Side-chain changes in a minibinder against a transposase DDE domain protein

The target is a transposase DDE domain protein from Metamycoplasmataceae, possibly a single domain of the full protein. Its site combines a largely hydrophobic helical surface with neighbouring strands and loops, which a 65-residue minibinder meets mainly through its second and third helices and its tail.

Target sequence: MISSTAYKLYVIAILRCAYPKAVNRDLKFYYETSFMSELFKKIGLSESLLPDFFEKTGRAYSNIHNFMLDRINEFKGRVQIIDGTLKSYNSDEVTFSQWSRKGKVKGSKDFTLLYTCDLYTKEPIYHRPYQGNMLDSTIFEDFLENVPSTGEILVADKGFRTKAITELLEQNKNVKYLLPLKRNTTLIRAEKLDENLAPVKIKDKQLLGSKKQIDGKFFYLFKDLEIAGKESVGNYQKHLKRNTFNIDEFNKNNQFFGVIVFESNVDLSLEDVYTLYDQRWEIEEMFNFYKNILELSKTRVHSEMKVYTTEFINYLSLIIATKVKNNLIRLNLHQNYSFRQIIEYLRSYKVEVINDTEWKKRKVLKYVQGLAELLEI

Starting binder sequence: MKEIEKLKTNKERKEYAKRAIDSGSIKELQDAVYLILFRIKPKDAADLVIRLLQKILSENRSYKD

Backbone model:
Amino acid sequence: MISSTAYKLYVIAILRCAYPKAVNRDLKFYYETSFMSELFKKIGLSESLLPDFFEKTGRAYSNIHNFMLDRINEFKGRVQIIDGTLKSYNSDEVTFSQWSRKGKVKGSKDFTLLYTCDLYTKEPIYHRPYQGNMLDSTIFEDFLENVPSTGEILVADKGFRTKAITELLEQNKNVKYLLPLKRNTTLIRAEKLDENLAPVKIKDKQLLGSKKQIDGKFFYLFKDLEIAGKESVGNYQKHLKRNTFNIDEFNKNNQFFGVIVFESNVDLSLEDVYTLYDQRWEIEEMFNFYKNILELSKTRVHSEMKVYTTEFINYLSLIIATKVKNNLIRLNLHQNYSFRQIIEYLRSYKVEVINDTEWKKRKVLKYVQGLAELLEI
Amino acid sequence: MKEIEKLKTNKERKEYAKRAIDSGSIKELQDAVYLILFRIKPKDAADLVIRLLQKILSENRSYKD
């Protein structure tokens, strides 16, 4: 997007990212007093202009969707994480026309946000808001209908696996996936997934694993010996406290302590499957970072179209914030400096515009200059 | 905008954006915003985004003549 409308969206997204909890009036002030007003002149951020802009942008949702399709192509053939657990909140109830006409849901103040991100860069690729009371399977079906597969492997987050979602994936065999399964002792026993366990070489992990192909699908079972021990202790203590301990039941359950099972339609090594899964702590922390950024943009909107614009601006802000976080990680500064601290330090700089081709930094405090050197700026 | 369409490689886009941040005109810096956010490969864009944000979030001391 390279247009005057796009520049306005970029300005709003940057301001939302840099000034948490800013209301629309504050955005105009921050724009006018920063270099942004020289870079992008005549951006109308007044309270009289923003509502119509948000409505118009949301009505042109095909432009938002096409932007995300272009990003999907930029990340084609990669591993993507899909997450349907993010929420957004609005002070007024809003009804989405697509779902209200079908009689499926009533208006809602909370929205479920479907996001996909690239596993490697953690950058958002796709997003879409849905009413907060919608089923995960309905949301996933809508995703499959609107987003073409480009050969990437979808790795689902915890809240995004049900029998209905599995059935949708069986109906869409061109979609590659890796799904964690609930521990299902009946499945494990019937298909003998815990037979022929062998060591899986992953750093700092004590793993046994097996892989079995059943009806064109692959099932990957791992037993984490450390977690198995902890679950064994917990089970023992629980049943002693309740005076319900039975050695035969304990031994029967012990077979499944520490067990994690995955389903996929992709043939992978055990090491590759677990490596994809083991990144979940980093991914979970990144989605917590997403939540923190998204909560900064709570505004009152009265229409579906303004929700689409608001959440697209949030999506753009997440792209920006993730790039900052990734640079801090690259510089090994992410444990010493928060995203907010970095933004506050960057805001402390002063510039003077000399002419259309010249501008310079003003003198800054020695402490701020020291941080600039650490950031390599 | 047509100038940045001539940039065919990630390396060319990155070098253009670096120069635009360091010493480019206002128009070149506008183009760099688009490149850094959406066209340059994410790992290469990460160090440029902080430099970009430093410039564009800075307080403007040149309000008016």

All structures and all gains or losses in binding described here are computed, and none has been tested experimentally. Each candidate is compared with the parent sequence, the best design up to that point.

The first candidate combines L37I and S58V, and scores far below the starting design. Binder position 37, in helix 2, still touches target I320. In the tail, V58 keeps the backbone hydrogen bond to target F35 but loses serine's packing against Y349, K350 and V351, and binder E59 loses its backbone bonds there. A branched side chain may fit poorly at 58, although the changes are not tested apart. Neither is kept.

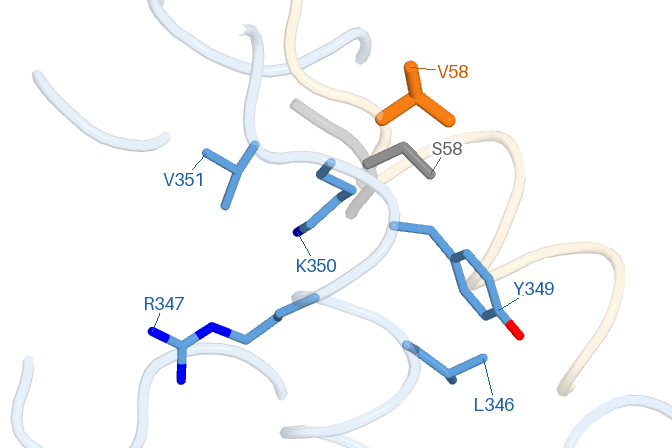
S58V beside target Y349, K350 and V351, with the old side chain gray, the new one orange and target residues blue. These views use one predicted model apiece and draw its polar contacts as dashes; some don't hold up in repeat predictions, and the text doesn't count them.

With A46L, in helix 3, the modelled interaction gets stronger. Alanine touches target N327, whereas leucine reaches N326 and R330 and forms a backbone hydrogen bond to N327. The longer side chain probably covers the carbon-rich parts of these polar residues. A46L enters the parent sequence.

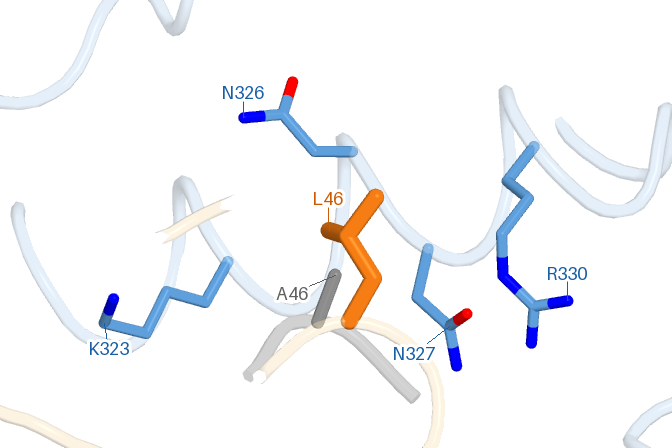
A46L with target K323, N326, N327 and R330.

I50V, a turn further along, is predicted to destabilize the complex greatly. Isoleucine lies among target V324, N327, L346, L375 and I377, while the valine variant cannot be placed reliably. Removing a carbon plausibly underfills this mostly hydrophobic pocket, and the change is dropped.

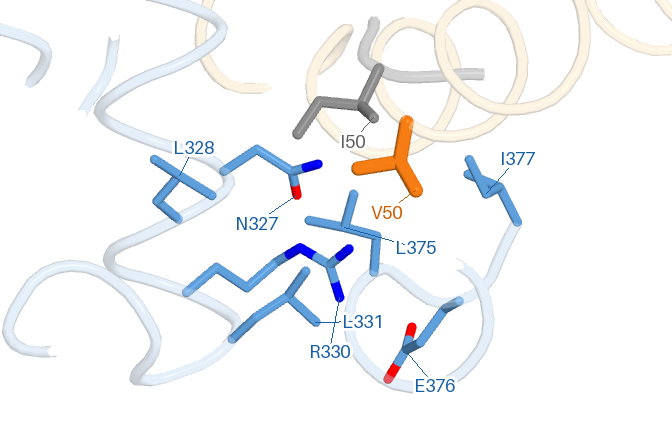
I50V overlaid on the parent pose, near target N327, L375 and I377.

Pairing I26K with L53I gives a candidate that ranks far worse. In the parent, binder I26 in helix 2 rests against target L39 and D356, and L53 in helix 3 meets target I320. No dependable binding arrangement emerges for the variant. Either added charge beside a nonpolar contact or altered branching within the helix could be responsible, and both changes are discarded.

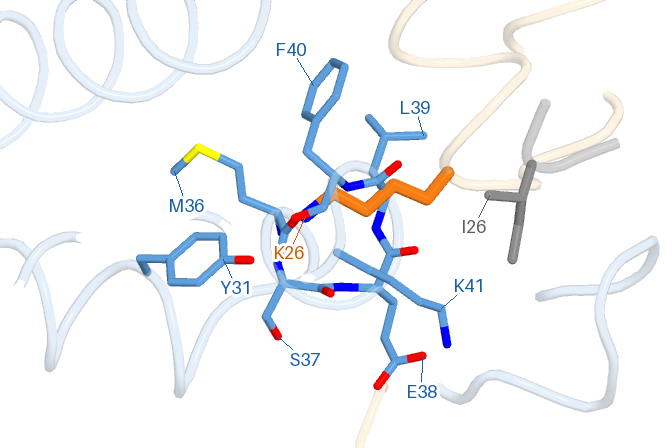
I26K superimposed on the parent pose, beside target E38, L39 and F40.

D47P and I50F together score above the parent sequence. Binder D47, early in helix 3, only grazes target N327 and R330, while proline settles against R330. F50 retains isoleucine's partners and adds target L328, L331 and I342. Fuller occupation of the pocket would agree with the valine result, but the credit cannot be divided between ring and proline. Both changes join A46L in the parent.

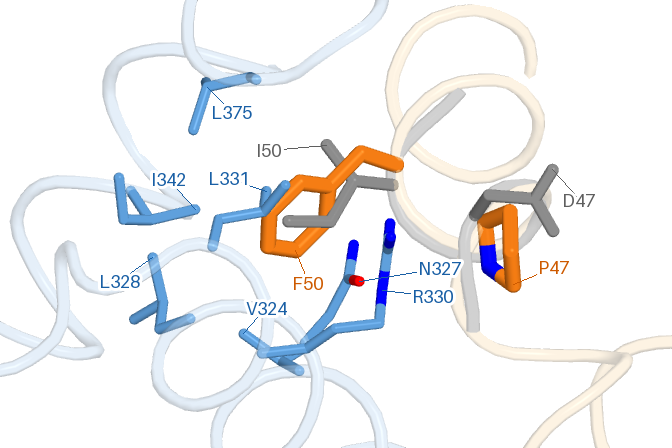
I50F and D47P with target V324, L328, R330, L331 and I342.

The combination of L37D and Y63T is expected to hurt severely. Binder L37 lies against target I14 and I320, and Y63 in the tail touches target E32. The variant's placement is too uncertain to assign contacts. Burying a carboxylate between isoleucines is a likely cost, though Y63T may contribute. The parent stands.

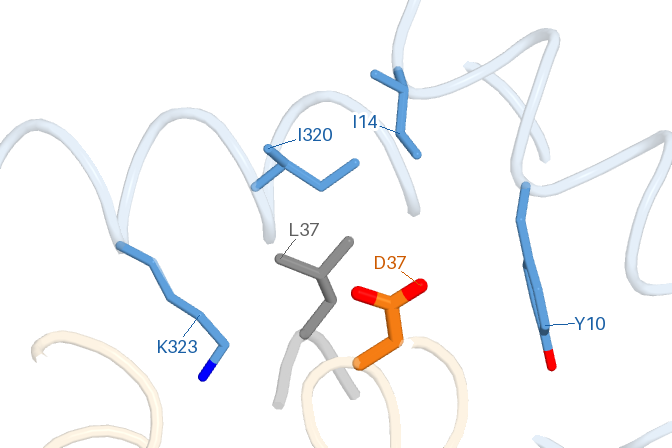
L37D laid onto the parent pose, among target Y10, I14, I320 and K323.

S58K on its own ranks far worse and is set aside. Serine sits against target Y349 and V351 while its backbone bonds to F35; with lysine, no reliable complex is obtained. Taken with the earlier S58V candidate, this suggests little room for a larger side chain where the tail begins.

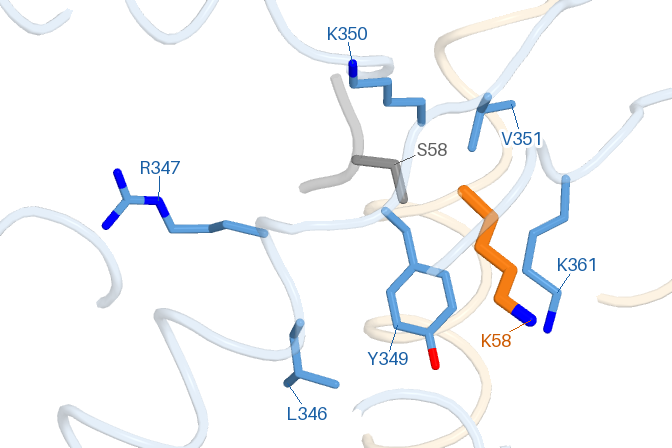
S58K placed on the parent pose, near target R347, Y349, V351 and K361.

L37F leaves the modelled interaction essentially unchanged. Phenylalanine touches target I14 and I320 just as leucine does, so the patch seems to accept a larger hydrophobic group without rewarding it. Leucine stays.

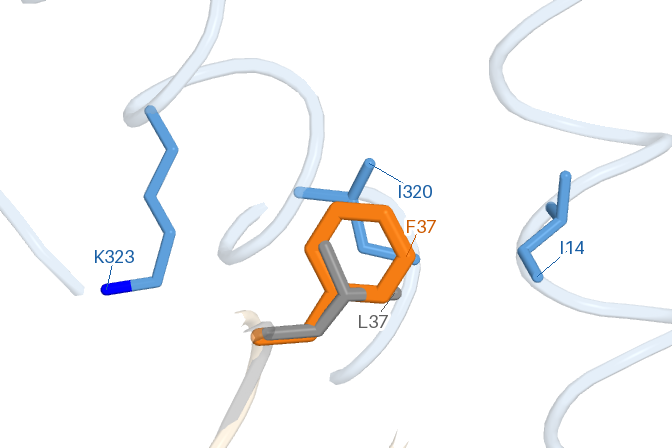
L37F with target I14, I320 and K323.

When L37D is paired with R61V, the candidate scores below the parent. Aspartate gives up target I14 and I320 and hydrogen bonds to Y10 instead, while binder Y34 loses its contacts with target M1 and Y10. In the tail, V61 preserves the backbone bond to target V351, adds packing with E352 and removes a positive charge near R362. Any benefit there appears outweighed by lost hydrophobic contact at 37, although neither change is isolated. Neither is adopted.

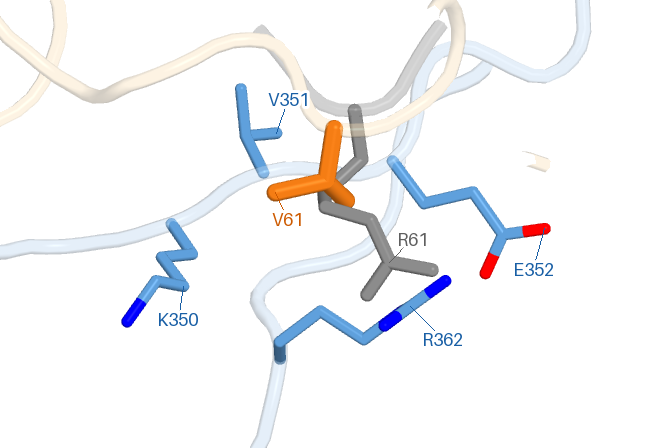
R61V beside target K350, V351, E352 and R362.

Introducing L29M and R39M into helix 2 makes the modelled interaction much weaker. In the parent, binder L29 nestles against target F35, L39 and W359, and binder R39 forms a salt bridge with target E74. Neither methionine holds a consistent contact, and the binder shifts on the target. The loss could stem from leucine's shape, arginine's charge or both, and the pair is rejected.

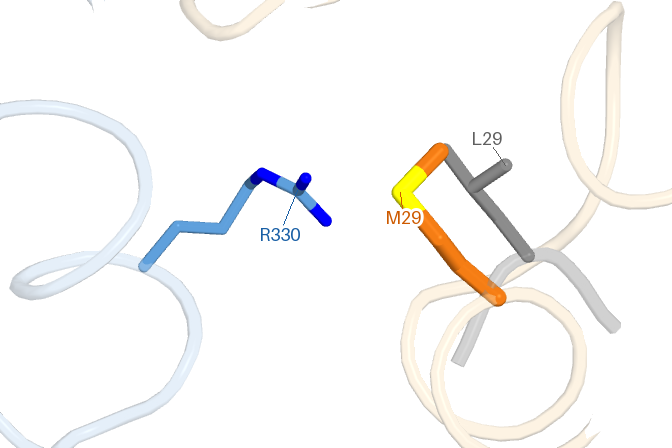
L29M with target R330, the parent binder overlaid on the new pose.

A candidate carrying I26H and E59G ranks about level with the parent, which is retained. Histidine trades packing against target L39 and W359 for F35, and still hydrogen bonds to D356. Glycine in the tail loses glutamate's contact with target K350 and its backbone bonds to Y349 and V351. New hydrogen bonds from binder Q54 to target Y349 and from binder I56 to target F35 may compensate.

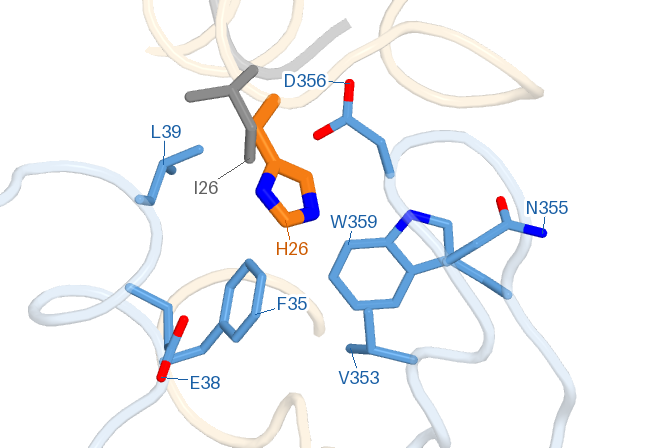
I26H among target F35, L39, D356 and W359.

N60W is expected neither to help nor to hurt appreciably. This tail position keeps its backbone bond to target T33 and exchanges a hydrogen bond to E38 for packing against F35 and E38. The exchange looks roughly even, and asparagine remains.

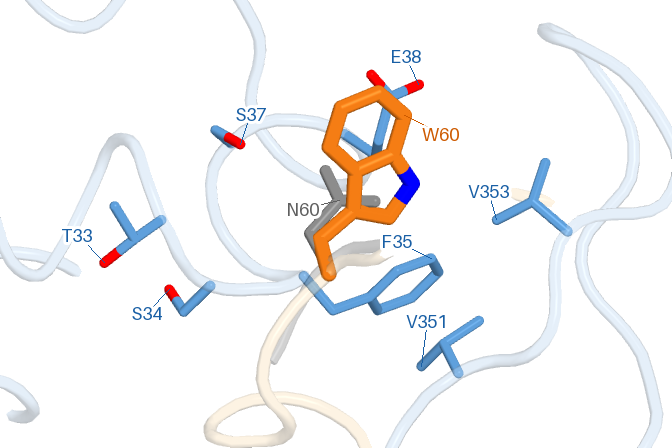
N60W with target T33, S34, F35 and E38.

R51K with Y63F scores about the same as the parent and is not carried forward. Either basic residue at 51, in helix 3, merely brushes target E376 and I377. The ring at 63 moves from target E32 to E352, suggesting a peripheral residue with no fixed partner.

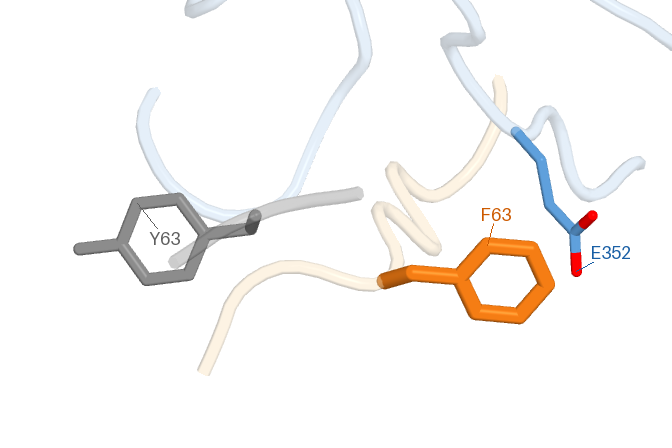
Y63F near target E352, with the parent binder superimposed on the new pose.

P42T and N60L together have little predicted effect on the stability of the complex. At the start of helix 3, threonine loses proline's contact with target F75, keeps T121 and E123, and hydrogen bonds to E123. Binder L60, like tryptophan, preserves the backbone bond to target T33 and replaces the E38 hydrogen bond with packing. The parent is unchanged.

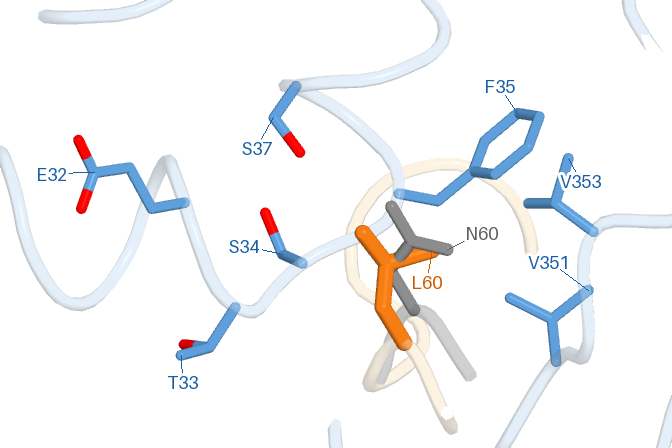
N60L beside target T33, S34 and F35.

The best design overall carries A46L, D47P and I50F. It ranks far better than the starting design, and its interface is predicted with confidence.

Final binder sequence: MKEIEKLKTNKERKEYAKRAIDSGSIKELQDAVYLILFRIKPKDALPLVFRLLQKILSENRSYKD

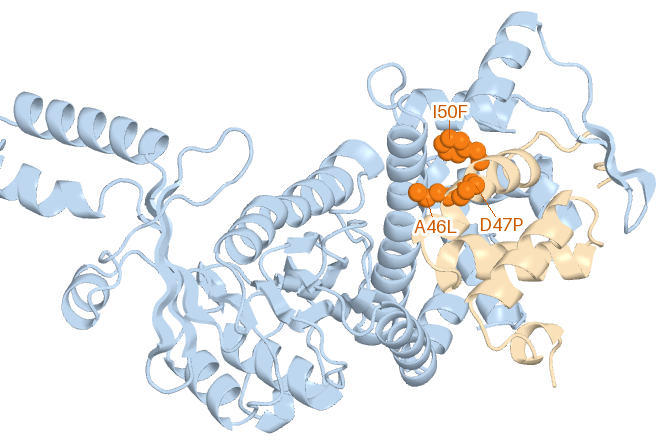
The final complex, with the target pale blue, the binder pale orange and the side chains from A46L, D47P and I50F as orange spheres.

The predictions favor a binder whose third helix supplies a large hydrophobic residue at 50, for the pocket around target V324, L328, L331 and I342, and leucine at 46 against target N326 and R330. Proline at 47 accompanies F50, though its own contribution is unknown. In helix 2, they favor leucine or phenylalanine at 37 against target I14 and I320, and keeping binder L29 and R39, which were only changed together. The tail runs between target T33 to F35 and Y349 to V353, making backbone hydrogen bonds, and does best with the small serine at 58, while 60 accepts varied side chains. The changes to avoid are a smaller residue at 50, bulk at 58 and, probably, negative charge at 37, along with the I26K and L53I pair.